User: The target is the bacterial RsbT antagonist protein RsbS: MMTSESISVIRIHDVLLVTMPPDPDDTSVTILQEKVLNAMERYRVKGLVLDISAVQTMDSFFARVVAETAQMVVLMGGKTVIAGMQPSVAITATQLGLTLGGALTALNADLALDMISDIFQRGR
The starting nanobody, numbered sequentially along the chain: QVQLQESGGGLVQPGGSLRLSCAASGSISSISAMGWYRQPPGKQREWVATILSSGLAAYADSVKGRFAISRDNAKNTVYLQMNDLKPEDTAVYYCNALDEYRLSWGQGTQVTVSS

Expert: All structures and changes in binding here are predictions, not measurements.

User: The first round is T50L, in CDR2, where Thr50 touches the target's Met72 and Leu75. What would you expect it to do to binding strength?

Expert: Probably weaken it. Leu50 trades Leu75 for Met76, and the nanobody shifts, its CDR1 losing contact with Gln71 and Leu75. Leucine seems too bulky here.

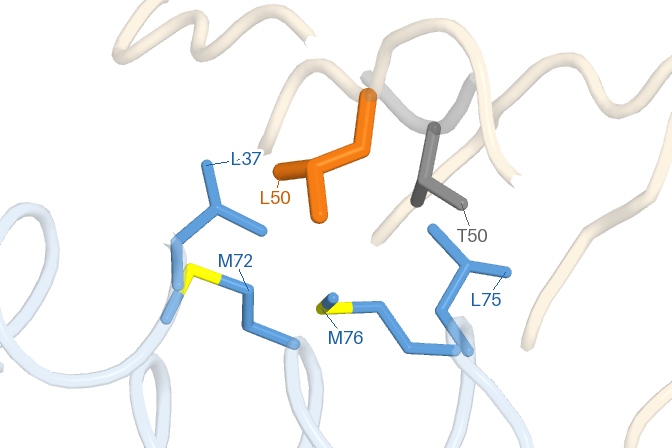
T50L near the target's Met72, Leu75 and Met76, with the old side chain gray, the new orange and target residues blue. Here and below, any dashes link polar atoms that lie close in one sampled model; the text goes by what most predictions agree on, which may be fewer bonds.

User: CDR3's Leu98 rests against the target's Gln71, Val74 and Leu75. Would L98A beat the incumbent?

Expert: Most likely, yes, so L98A is carried forward. Ala98 keeps Gln71, and the nanobody resettles, its Ser32 reaching Glu68 and hydrogen-bonding to Gln71. A smaller side chain may let it sit better against the helix.

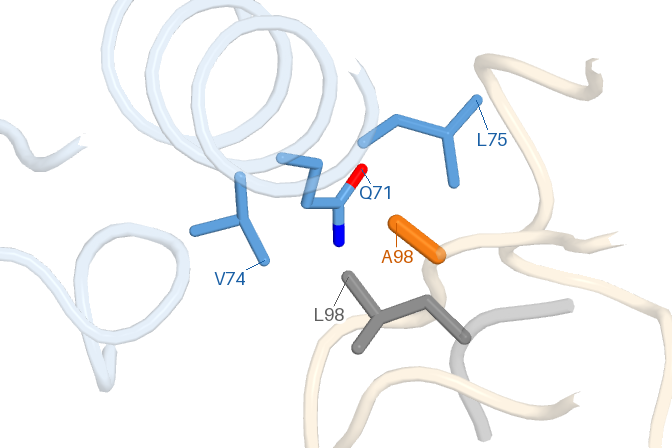
L98A beside the target's Gln71, Val74 and Leu75.

User: CDR1's Gly35 only grazes the target's Leu75. How does G35Y affect the favourability of binding?

Expert: It is predicted to fall sharply, with no reliable binding arrangement. There is probably no room for a ring.

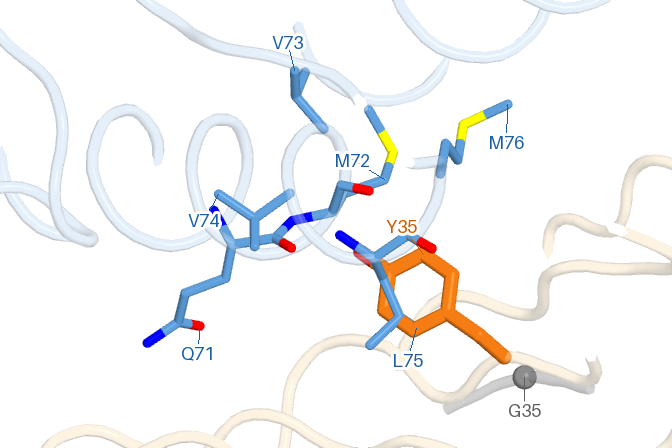
G35Y laid onto the incumbent's pose, beside target residues Gln71 to Met76.

User: CDR1's Ser32 touches the target's Glu68 and hydrogen-bonds to Gln71. What would you expect from S32T?

Expert: Probably no real change. Thr32 keeps both contacts and adds a backbone hydrogen bond to Gln71. Either small hydroxyl side chain seems to serve.

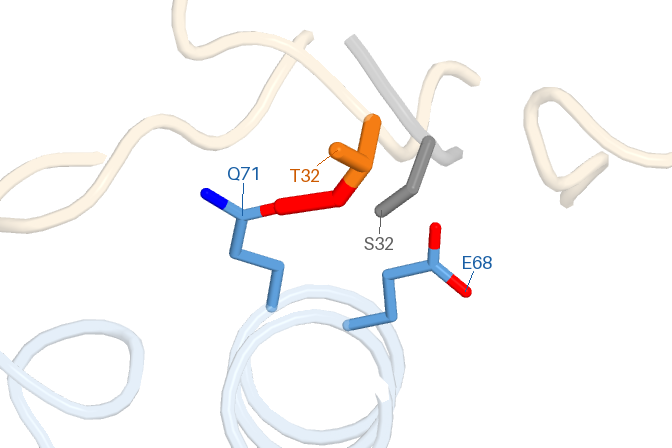
S32T with the target's Glu68 and Gln71.

User: CDR3's Ala97 just brushes the target's Leu75. Would A97P be predicted to bind better than the incumbent?

Expert: Probably not; it is expected to fall far short, with no dependable placement on the target. Proline restricts the backbone and lacks an amide hydrogen, which may distort the base of CDR3.

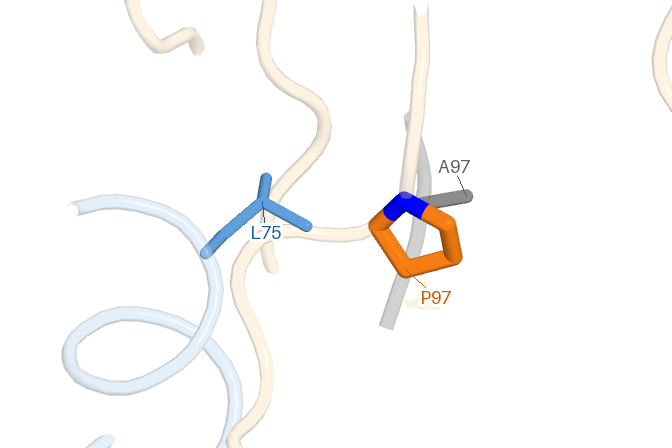
A97P laid onto the incumbent's pose, near the target's Leu75.

User: CDR3's Glu100 has a backbone hydrogen bond to the target's Thr99. How does E100Q affect binding?

Expert: It is essentially unaffected in the prediction. Gln100 makes a backbone hydrogen bond to Gln71 instead, so the negative charge appears dispensable.

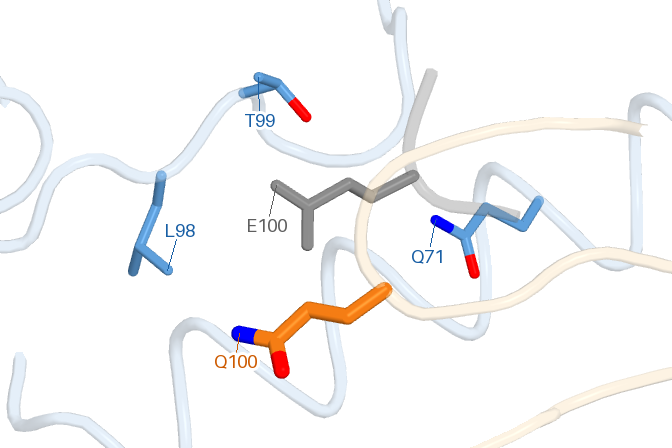
E100Q near the target's Gln71, Leu98 and Thr99.

User: What should G35S do, at the glycine that skims the target's Leu75?

Expert: It is expected to weaken binding greatly, leaving no credible docked arrangement. Since serine fares like tyrosine, this spot may need glycine's tiny size or its backbone freedom.

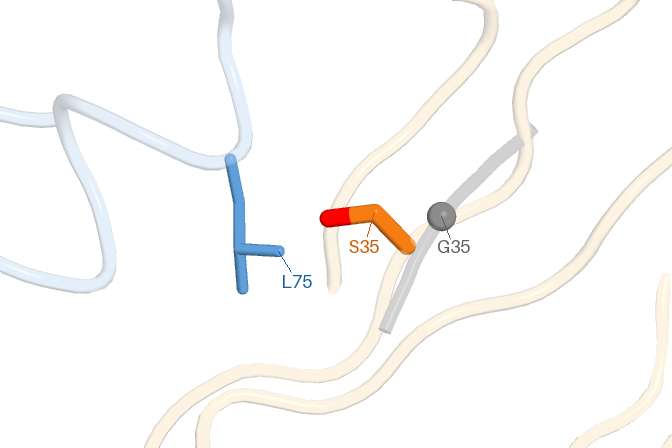
G35S near the target's Leu75.

User: CDR2's Ala58 lies against the target's Leu37 and Glu41. Would A58E outdo the incumbent?

Expert: Probably not; it would fall short. Glu58 touches Leu37 and Met72 and hydrogen-bonds to Asn38's backbone, but sits near Glu41, which loses its bond to the nanobody's Tyr59. Repulsion between the acids likely outweighs the gains.

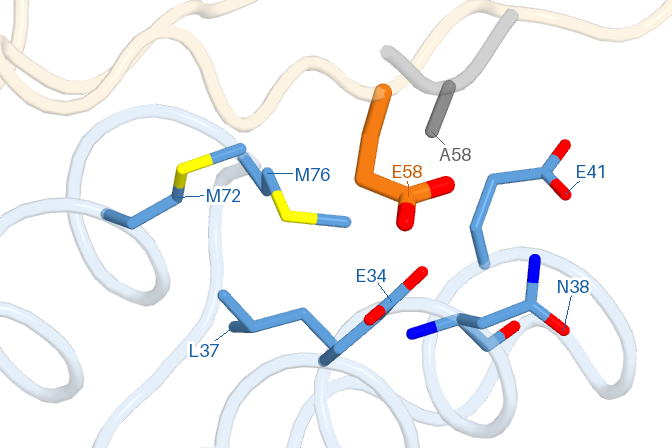
A58E among the target's Leu37, Asn38, Glu41 and Met72.

User: Next door, Ala57 hardly reaches the target's Leu37 and Glu41. How does A57T affect binding?

Expert: The predicted affinity stays about level. Thr57 is just as peripheral, which probably explains the tolerance.

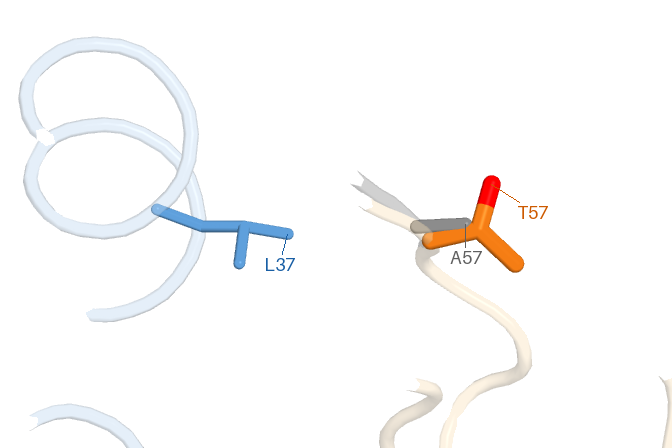
A57T near the target's Leu37.

User: CDR1's Met34 has only glancing contact with the target's Leu75. What would you expect of M34R?

Expert: It is predicted to strengthen binding, and it joins L98A in the incumbent. Arg34 itself remains marginal, so its own contacts don't explain the gain. The effect may be indirect: the nanobody's Ser30 and Ala33 gain backbone hydrogen bonds to Gln71 and Leu56 reaches Leu37, though Ser32 and Glu100 each lose a hydrogen bond.

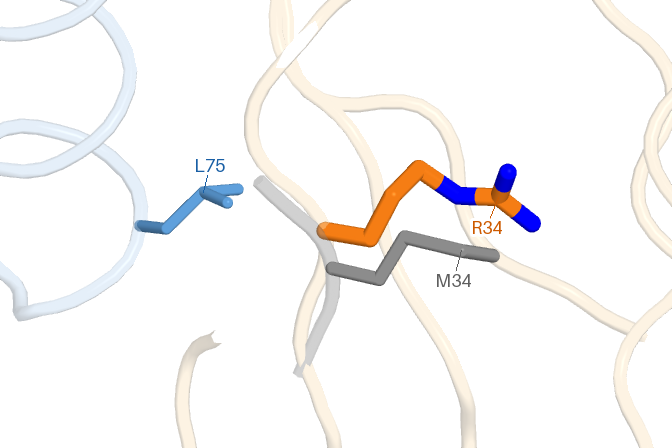
M34R near the target's Leu75.

User: CDR2's Leu52 contacts the target's Gln33, Glu68 and Met72. Would L52Q beat this incumbent?

Expert: Probably not; it would trail far behind. Gln52 retains only Met72, and a polar amide may be costly to bury against that nonpolar side chain.

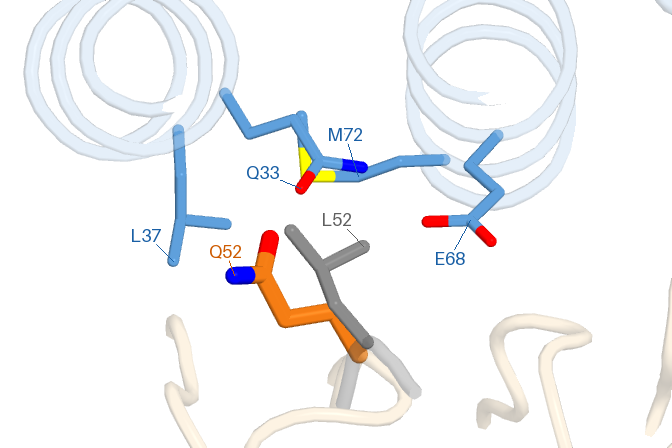
L52Q with the target's Gln33, Glu68 and Met72.

User: Ser32 now touches the target's Glu68 and has a backbone hydrogen bond to Gln71. How does S32R affect binding?

Expert: It becomes much less favourable in the model. Arg32 leans on Gln71 without that bond and loses Glu68, while the nanobody's Ala33 leaves Met72. Unlike threonine, arginine seems too long to let CDR1 lie close.

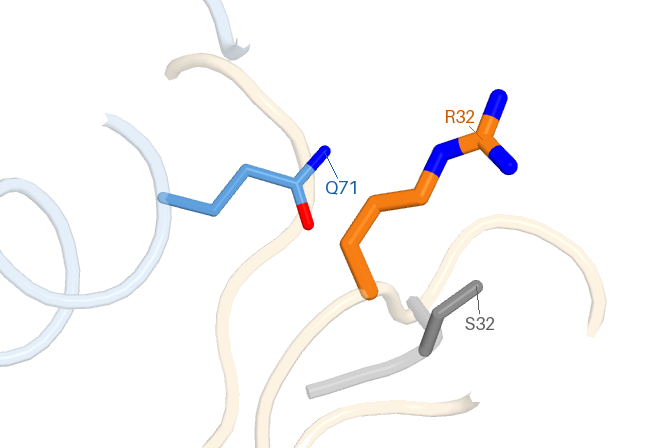
S32R beside the target's Gln71, with the old binder laid onto the new pose.

User: Thr50 now sits against the target's Leu75 and Met76. What should T50Q do?

Expert: It is expected to weaken binding substantially. Gln50 touches Met72 and Leu75 and hydrogen-bonds to Met72's backbone, but the nanobody moves, and its Ser30 and Ser32 lose their bonds to Gln71. As with leucine, extra length appears to dislodge CDR1.

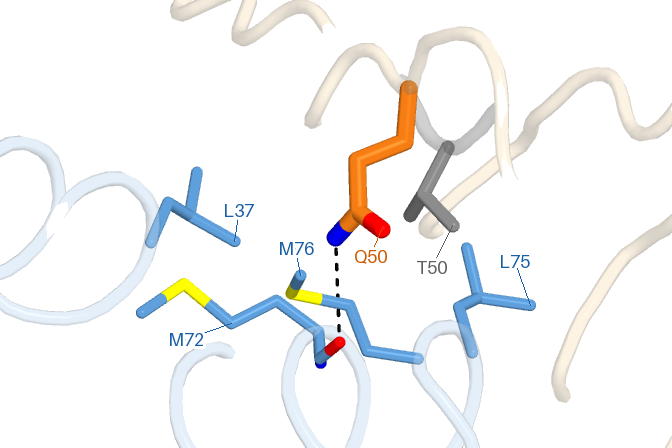
T50Q among the target's Met72, Leu75 and Met76.

User: Ala98 now touches the target's Gln71 and Leu75, with a backbone hydrogen bond to Gln71. Would A98N beat the incumbent?

Expert: Probably not, by a wide margin; no trustworthy complex emerges. Leucine's showing suggests space is tight, and asparagine also brings polarity next to Leu75.

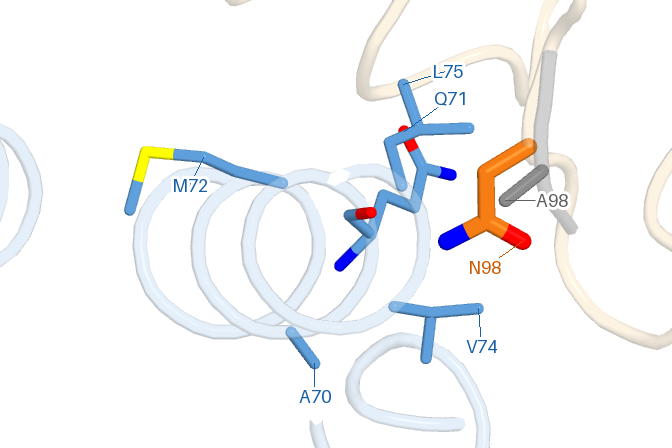
A98N laid onto the incumbent's pose, near the target's Gln71, Val74 and Leu75.

User: How does L52A affect binding, given Leu52's contacts with the target's Gln33, Glu68 and Met72?

Expert: It is predicted to be about unchanged. Ala52 keeps only Met72, while the nanobody's Thr50 picks up Met72 and Leu56 picks up Gln33. Glutamine had the same lone contact, so its penalty more likely reflects a bulky polar group than lost packing.

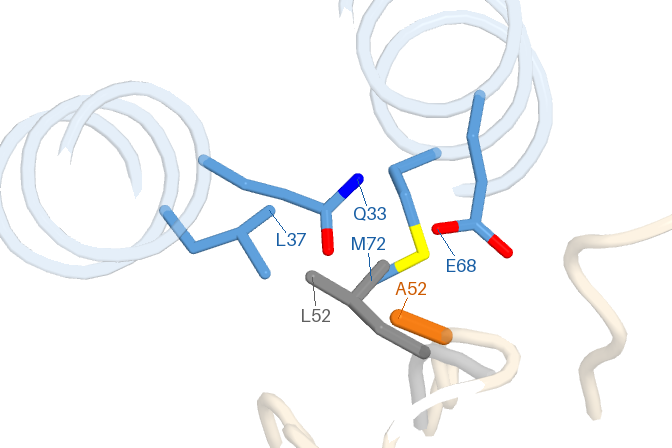
L52A with the target's Gln33, Glu68 and Met72.

User: CDR3's Asp99 makes only faint contact with the target's Gln71. What would you expect from D99M?

Expert: The prediction is weaker binding. Met99 finds no lasting partner, and the nanobody's Leu56 loses Leu37. The contacts explain little; aspartate may help shape the loop.

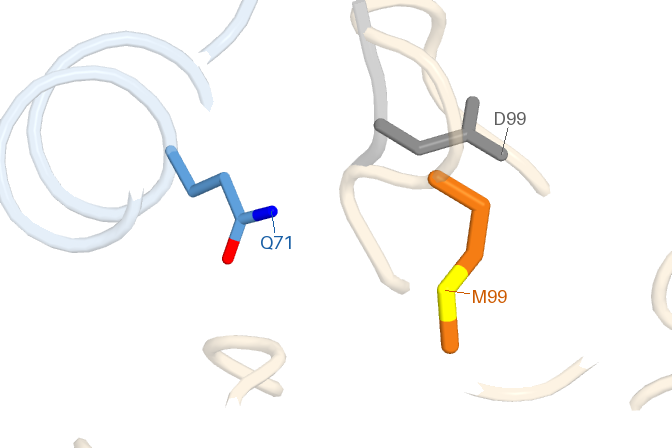
D99M near the target's Gln71.

User: Would L52R, replacing the leucine against the target's Gln33, Glu68 and Met72, beat the incumbent?

Expert: Probably not; it would fall far short. Arg52 forms salt bridges with Glu34 and Glu41, hydrogen-bonds to Asn38 and touches Leu37 and Met72. But the nanobody is displaced, and CDR1 loses Glu68 and hydrogen bonds to Gln71. Again a long polar side chain seems unsuitable, even with charged partners available.

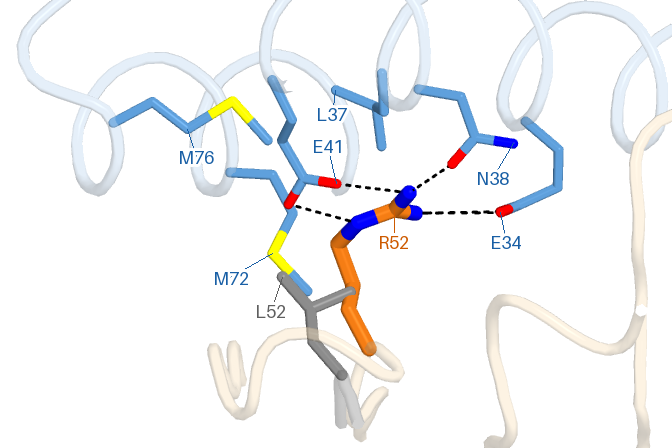
L52R among the target's Glu34, Leu37, Asn38, Glu41 and Met72, with the old binder laid onto the new pose.

User: Which design is best overall?

Expert: M34R/L98A, predicted to bind far better than the start, with a confidently modelled interface: QVQLQESGGGLVQPGGSLRLSCAASGSISSISARGWYRQPPGKQREWVATILSSGLAAYADSVKGRFAISRDNAKNTVYLQMNDLKPEDTAVYYCNAADEYRLSWGQGTQVTVSS

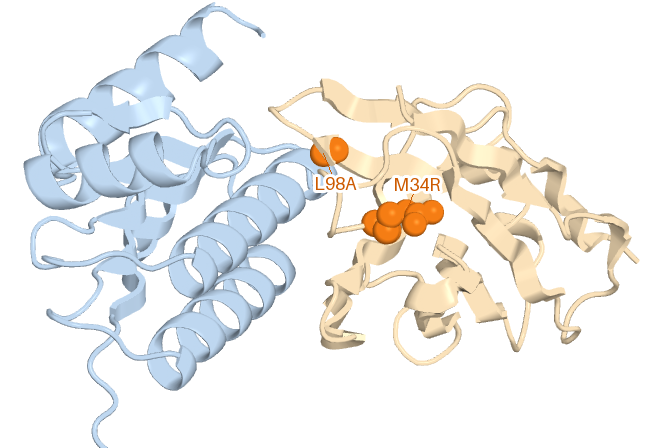
The final complex, with the target pale blue, the nanobody pale orange and the changed side chains as orange spheres.

User: What does this target want from a binder?

Expert: The predictions favor a close fit against the helix running from the target's Glu68 to Met76. Its nonpolar Met72, Val74, Leu75 and Met76 are covered by the nanobody's Ala33, Tyr37, Trp47, Thr50, Leu52, Asn96, Ala98 and Leu103. Gln71 takes backbone hydrogen bonds from the nanobody's Ser30, Ser32, Ala33 and Ala98. At the edges, the nanobody's Ser53 bonds to Glu68, Tyr59 and Lys64 to Glu41, and Glu100 to Thr99, while Leu56 and Ala58 cover Leu37.

On the nanobody, they favor glycine at 35, alanine at 97 and 98, threonine at 50, serine or threonine at 32, leucine or alanine at 52, arginine at 34 and aspartate at 99. Positions 57 and 100 tolerate the modest changes tried. They disfavor extra bulk at 32, 35, 50 and 98, long polar side chains at 52, proline at 97, and an acid facing the target's Glu41. New hydrogen bonds or salt bridges do not appear to pay when they unseat CDR1.